The starting design is a 63-residue minibinder that lays its opening loop and first helix against a bacteriocin immunity protein from Lactobacillaceae.

Target sequence: MVKNREAKLNDLITSSLNDENVQNNGELTKILRNAQFKLNKGDAENIVATKLESAISTYTFTHGLKAPKSIVELSNFLQNDANKYKGFMSILTWFAN

Starting binder sequence: DNQYIMFNERLIKRYADYIRKKYGDDAKLTREELYEEFQKDYSDIEPDQAREFVDKVKKYLKQ

Folding the sequences together gives this model.
Amino acid sequence: MVKNREAKLNDLITSSLNDENVQNNGELTKILRNAQFKLNKGDAENIVATKLESAISTYTFTHGLKAPKSIVELSNFLQNDANKYKGFMSILTWFAN
Amino acid sequence: DNQYIMFNERLIKRYADYIRKKYGDDAKLTREELYEEFQKDYSDIEPDQAREFVDKVKKYLKQ
């Protein structure tokens, strides 16, 4: 029912934890490991996702509106309903490489 | 270097809230005043991108 969304969230968190640009960032690794722990102990995906997005937003706001690529991809997933606005998608991926 | 610009609706709303806290709920900054304020906070961001972000922030300030 919601298993595909939780599996995708787990995959993106794992990908981010394997990103060397995240691994060098203690604040981001702490945020991601906390989200992973909550999912593993059975917390609802939608609640974990909401809190994870809030934590990423706070990090990004205080770090120049920038984040490693894997975090940008994770954030895109976390905001998938808000991404129906095409202009935001263009802005969000502007410097993706 | 390996950091990517992340703009989204949540960040636009957060910046609007930051402006409301700084200048008051009825703040009426012009587009240029808001851009100058944004550049103090985020000087690295390319001007055309910054102006697009600021335009979206201005919409959330209800001006």

All structures and binding outcomes here are computed, with no measurements to back them.

Binder Y4 and M6 form backbone hydrogen bonds with target A67 and L65, respectively, fastening loop to loop. On the binder's first helix, L11, R14, Y15 and Y18 gather around target F61, while binder R10 forms a salt bridge with target E53. From a later loop, binder Y42 hydrogen-bonds to the backbone of target F61, and binder D44 pairs with target K66.

Changes are always in the binder. Each design is made from, and compared with, the best one so far, called the template.

What does R10A+R14Y+K56R do? Binder R10 pairs with target E53, binder R14 hydrogen-bonds to target S57 and T58, and binder K56 grazes target I91. Computed binding goes down sharply, and the template stays. The design has no reliable placement, so its contacts are unknown. Lost polar bonds or a bulky ring at position 14 could be responsible, but the changes cannot be separated.

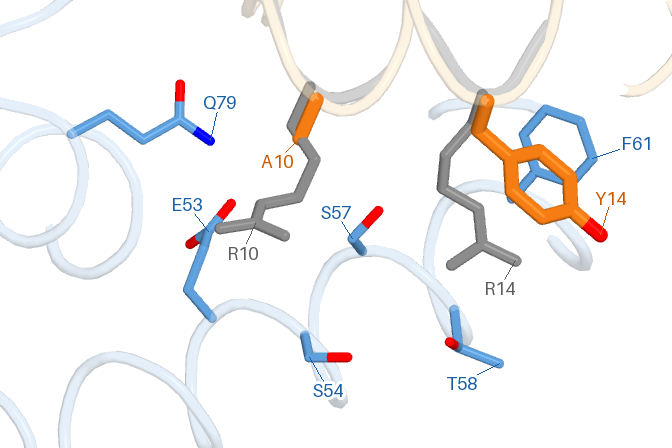
R14Y and R10A, laid onto the earlier design's pose near target E53, S57, T58 and F61, with old side chains gray, new ones orange and target residues blue. These views use one predicted model apiece and draw its polar contacts as dashes; a bond that most other predictions lack is treated as absent in the text.

How does R14L+Y18K fare? Both old residues lie against target F61, and the arginine also bonds to target S57 and T58. The predicted effect is positive, and this becomes the template. Both new side chains still touch target F61. Elsewhere, binder N8 gains a hydrogen bond to target S57, and binder M6 and E9 reach target I56 and Y85, respectively. Nonpolar leucine may suit the aromatic ring, though either change could supply the gain.

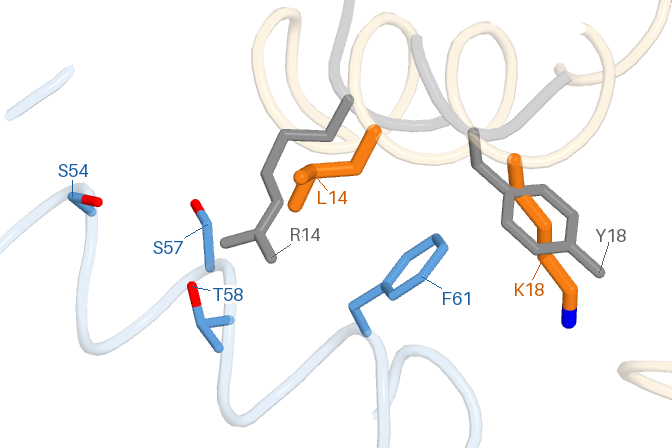
R14L and Y18K beside target S54, S57, T58 and F61.

What happens with Q3Y? Binder Q3 rests along target K66, A67 and P68. Computed binding holds about level, so the change is set aside. Tyrosine keeps those contacts and adds a hydrogen bond to target N25, while binder E9 leaves target Y85. The new bond may do little more than replace one with water.

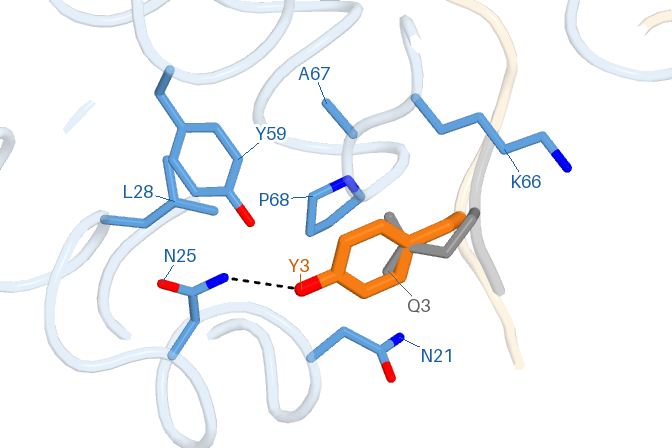
Q3Y near target N25, K66, A67 and P68.

What about R10E+K18Q? Binder R10 touches target E53, S54 and S57, forming its salt bridge, and binder K18 meets target F61. The predicted effect is strongly negative, and neither change is kept. Binder Q18 still meets target F61, but binder E10 retains only target S57. Repulsion between the new glutamate and target E53 is a plausible cause, although the second change may contribute.

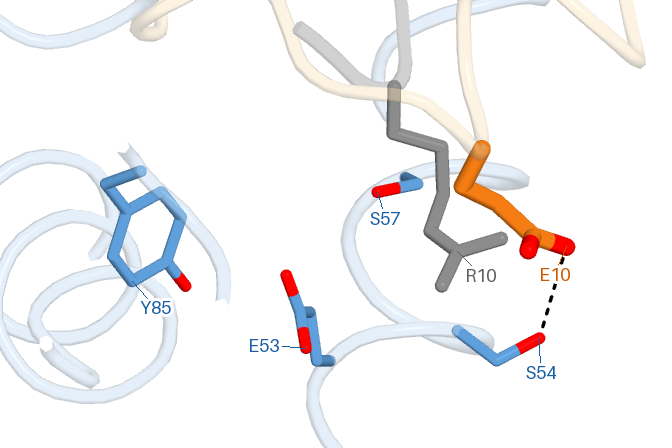
R10E with target E53, S54, S57 and Y85.

How does the template respond to Y42T? Binder Y42 bonds to the backbone of target F61 and leans on target G64 and L65. Computed binding goes down steeply, so tyrosine stays. No dependable bound arrangement emerges. Threonine also carries a hydroxyl, but it is probably too short to reach the same backbone or cover the loop as the ring does.

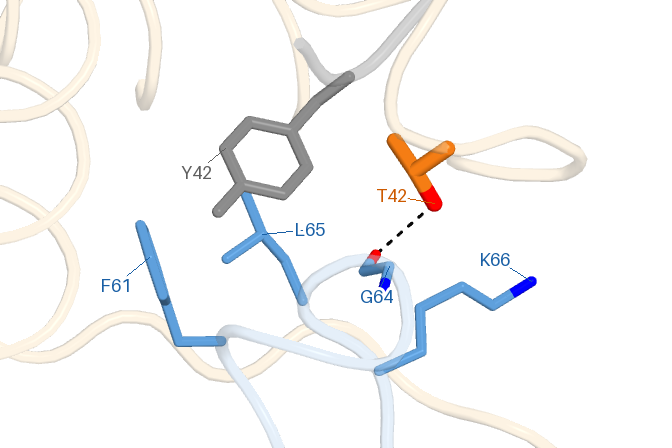
Y42T beside target F61, G64, L65 and K66.

What comes of N8D+Y42F+E52L? Binder N8 bonds to target S57 and touches target Q79, binder Y42 bonds to the target backbone, and binder E52 has no lasting contact. The predicted effect is large and negative, leaving the template in place. This design cannot be positioned with confidence. Phenylalanine lacks the hydroxyl of tyrosine, which may matter, but so may the new charge at position 8.

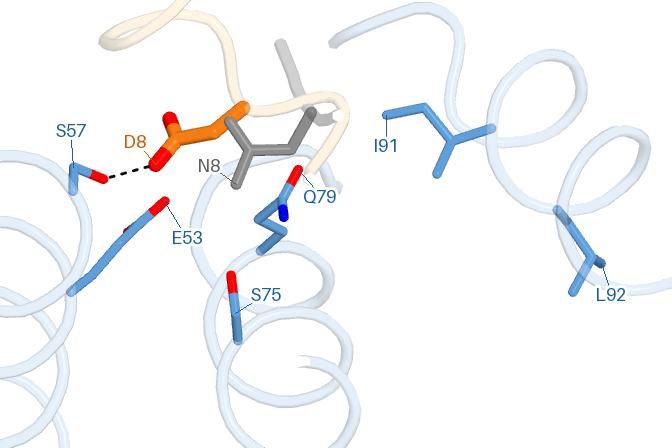
N8D among target E53, S57, S75 and Q79.

What does D1N bring? Binder D1, at the tip of the chain, only brushes target N97. Computed binding is essentially unchanged, and the template stands. Asparagine finds no steady partner, suggesting that the side-chain charge here matters little.

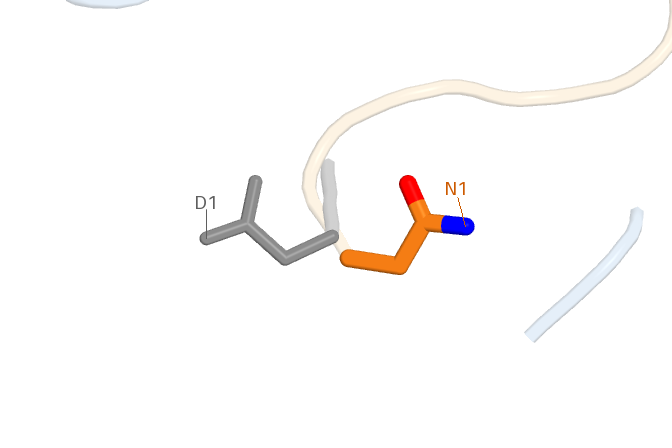
D1N, with no target residue close enough to be drawn.

How does I5Q+D44Y turn out? Both old residues engage target K66, the isoleucine through packing and the aspartate through a salt bridge. Computed binding goes down a long way, and the pair is dropped. The placement is too uncertain to give contacts. Tyrosine cannot replace the negative charge, so a weaker hold on that lysine is a reasonable guess, with neither change tested alone.

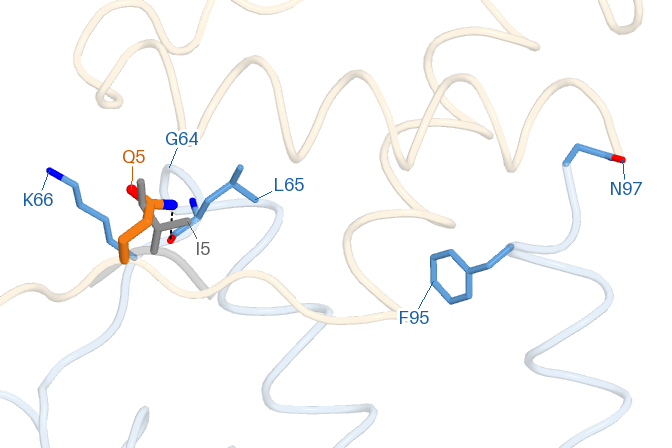
I5Q near target G64, L65, K66, F95 and N97.

What follows from N8S+L14F+Y42F? Binder N8 bonds to target S57, while binder L14 touches target F61 and binder Y42 bonds to its backbone. A strongly negative predicted effect leaves the template as it is. Both new rings contact target F61 and the serine touches target Q79, but both hydrogen bonds vanish. Binder F7 and K18 also lose target L65 and F61, respectively. Ring contact seems unable to make up for these losses, though no single change can be blamed.

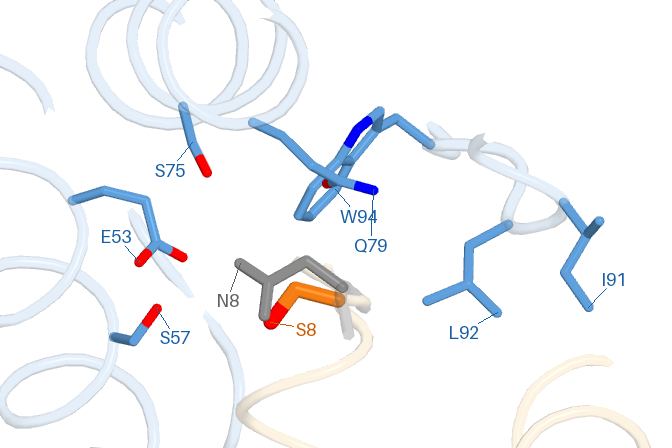
N8S with target E53, S57, S75 and Q79.

Where does Q3T+M6T+R10Y lead? Binder Q3 lines the target loop, and binder R10 pairs with target E53. Binder M6 nestles among target I56, T60, V72 and S75, with its backbone bonded to target L65. Computed binding goes down heavily, and the design is discarded. The binder shifts: its T6 bonds to target N76 and Q79, its T3 takes over the backbone bond to target A67 from its Y4, and its Y10 touches target E53 without a salt bridge. Losing the long methionine may unseat the loop, although all three changes could play a part.

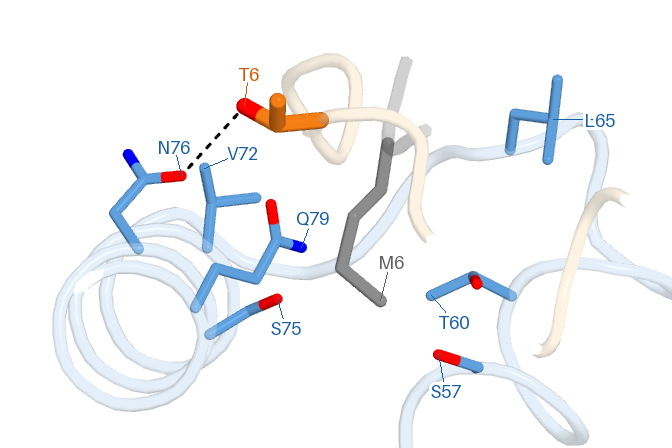
M6T amid target T60, L65, V72, S75, N76 and Q79.

And what of D1Q? Binder D1 makes only glancing contact with target N97. The predicted effect is neutral, so aspartate remains. Glutamine, like asparagine, holds no lasting contact, as might be expected of a loose chain end.

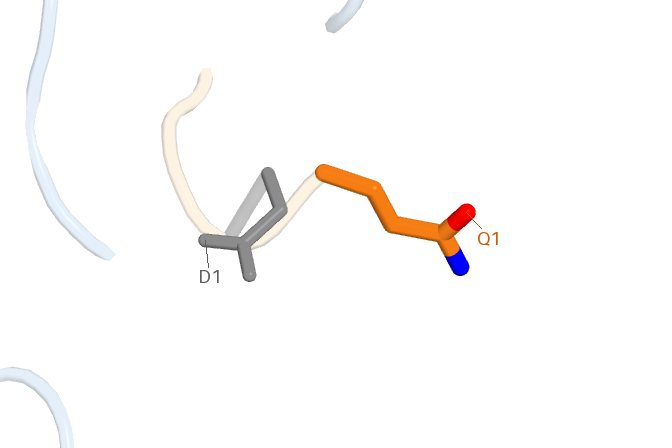
D1Q, with no target residue within drawing distance.

What does R10S do? Binder R10 lies across target E53, S54 and S57 and forms the salt bridge. Computed binding goes up, making this the template. Serine hydrogen-bonds to target E53 and Q79. Binder N8 switches its bond from target S57 to S75, and binder L14 gains target S57, while contacts with target I56 and Y85 lapse. The salt bridge is thus dispensable in the model, and a small hydrogen-bonding side chain appears to fit this polar patch better.

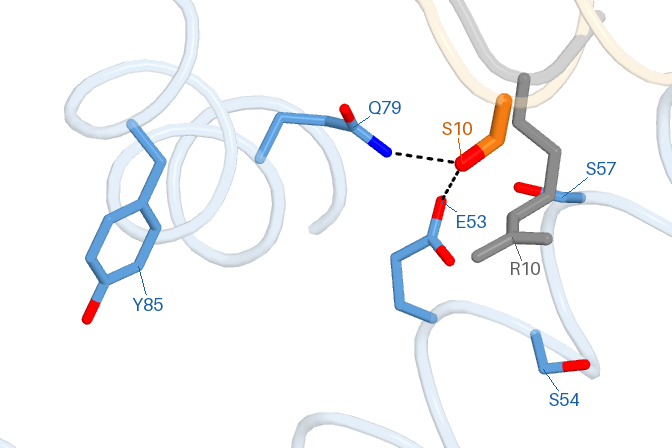
R10S near target E53, S54, S57 and Q79.

How does I5F+L14R+E52P compare? In this template, binder I5 touches target K66 and W94, binder L14 touches target S57 and F61, and binder E52 meets target L92. Computed binding hardly moves, and nothing is carried forward. Phenylalanine settles against target L65, arginine bonds to target T58 and the backbone of target S54, and proline makes no steady contact. Gains and losses may cancel, particularly as proline tends to disturb helices.

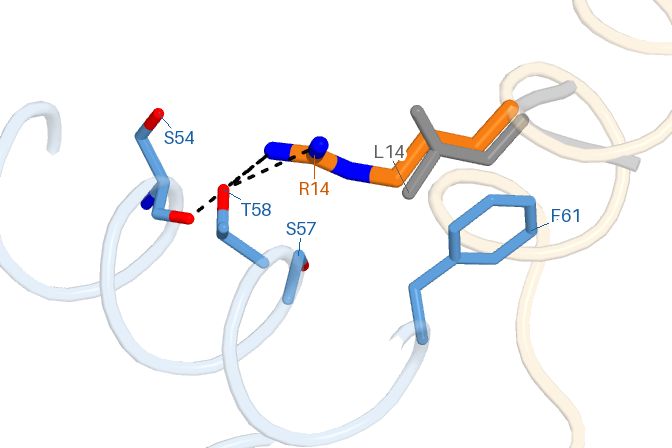
L14R beside target S54, S57, T58 and F61.

What results from F7V+K13E+E52W? Binder F7 sits against target L65, L92 and W94, with a backbone bond to target L92. Binder E52 also touches that leucine, while binder K13 has no regular partner. The predicted effect is negative, and the template is retained. Valine only skims target L92 and W94, tryptophan meets target L92, and position 13 stays free. Binder N8 and I45 lose target S75 and L65, respectively. Valine may be too small for this nonpolar patch, though it is not tested alone.

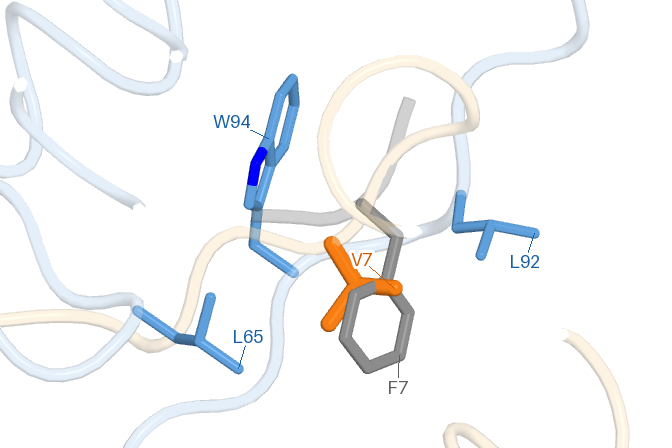
F7V with target L65, L92 and W94.

What happens under Y4F+I5V+Y42Q? Binder Y4 touches target K69 and F95, binder I5 touches target K66 and W94, and binder Y42 bonds to the backbone of target F61. Computed binding goes down markedly, so none is adopted. Binder F4 keeps the backbone bond to target A67, but the contacts of positions 4 and 5 with target F95 and W94 disappear. Binder Q42 reaches target G64 and L65 without the hydrogen bond. That loss fits the other replacements of this tyrosine, and thinner packing may add to it.

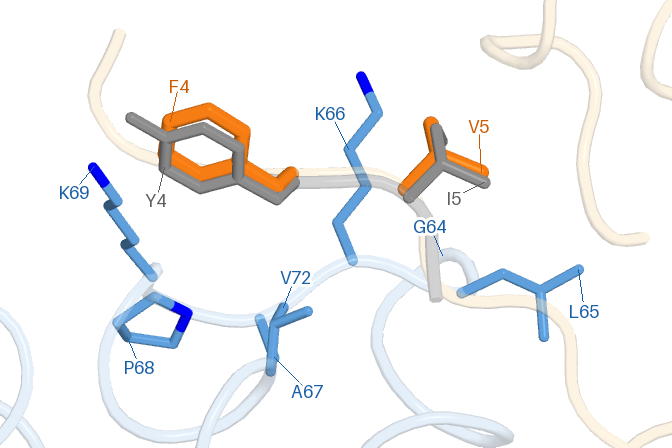
Y4F and I5V along target L65, K66, A67, P68 and K69.

How does D1S+Q3Y+Y60K perform? Binder D1 grazes target N97, binder Q3 lines target K66, A67 and P68, and binder Y60 has no steady contact. The predicted effect is positive, and all three enter the template. Binder Y3 adds a hydrogen bond to target N25, while contacts at the other two positions stay as they were. Since Q3Y alone makes little difference on an earlier template, the contacts do not fully explain the gain.

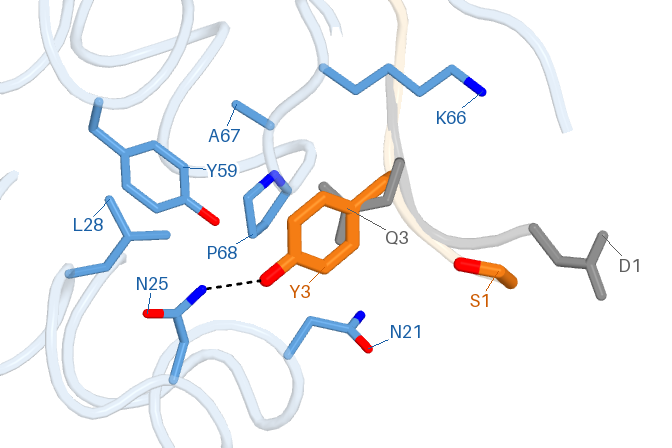
Q3Y and D1S, with target N21, N25, K66, A67 and P68.

What is the effect of Y3Q+I5F+L14K? Binder Y3 bonds to target N25, binder I5 rests on target K66, and binder L14 touches target S57 and F61. Computed binding stays about the same, and the template is kept. Glutamine gives up the bond to target N25, phenylalanine moves to target L65, and lysine adds a bond to target T58. Binder D44 also gains a backbone hydrogen bond with target K66, so new interactions may offset those lost.

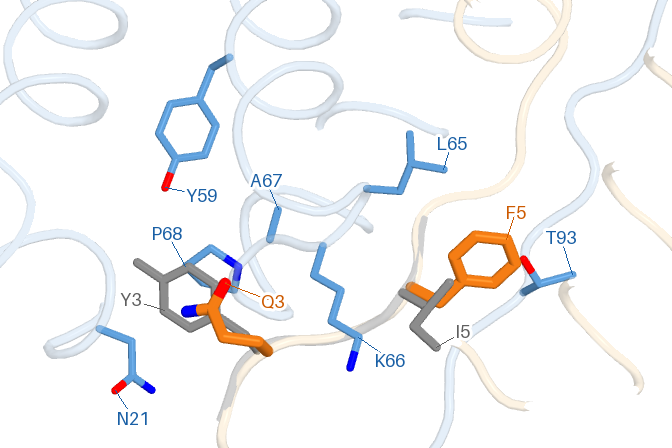
Y3Q and I5F near target L65, K66, A67 and P68.

What does E9D+Q49F yield? Binder E9 lightly brushes target Q79 and F88, and binder Q49 has no persistent contact. The predicted effect is negligible, and neither change is taken up. Aspartate finds no steady partner and phenylalanine reaches target W94, while binder F7 and I45 both lose target L65. One nonpolar contact may simply be traded for others.

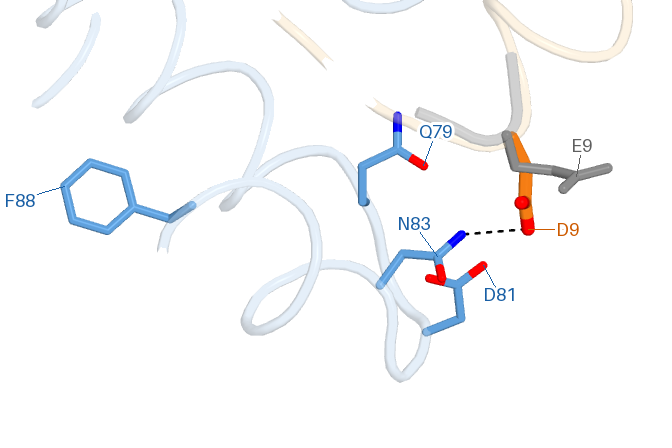
E9D with target Q79, D81, N83 and F88.

Which design is best overall? It carries D1S+Q3Y+R10S+R14L+Y18K+Y60K. Its computed binding is far better than that of the start, and its interface is predicted with confidence.

Final binder sequence: SNYYIMFNESLIKLYADKIRKKYGDDAKLTREELYEEFQKDYSDIEPDQAREFVDKVKKKLKQ

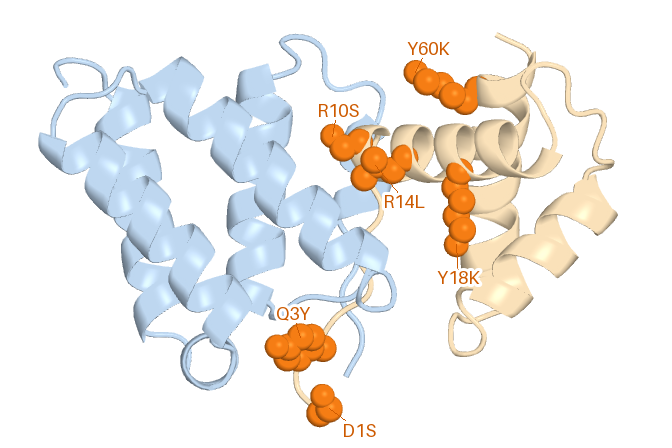
The whole final complex, with the target pale blue, the binder pale orange and side chains that differ from the start as orange spheres.

What does this target want from a binder? The predictions favor a close hold on target F61 and the loop from target G64 to P68. Binder Y4 and M6 supply backbone bonds, with the long methionine lying among target T60, V72 and S75. Nonpolar binder F7, L11, F38 and I45 surround target L65, and acidic binder D44 pairs with target K66. The clearest preference is for tyrosine at binder position 42, which offers both a ring and a hydrogen bond to the target backbone.

On the binder's first helix, the predictions favor small, polar serine at 10, with N8 bonding nearby, and L11, L14, Y15 and K18 around target F61. Arginine or lysine at binder position 14 is tolerated alongside other changes, and binder position 3 accepts glutamine or tyrosine.

The predictions argue most directly against replacing binder Y42. Less certainly, because these changes come in groups, they disfavor shrinking binder M6 or F7, removing the charge of binder D44, placing an acid at binder position 8 or 10, and putting an aromatic ring at binder position 10 or 14.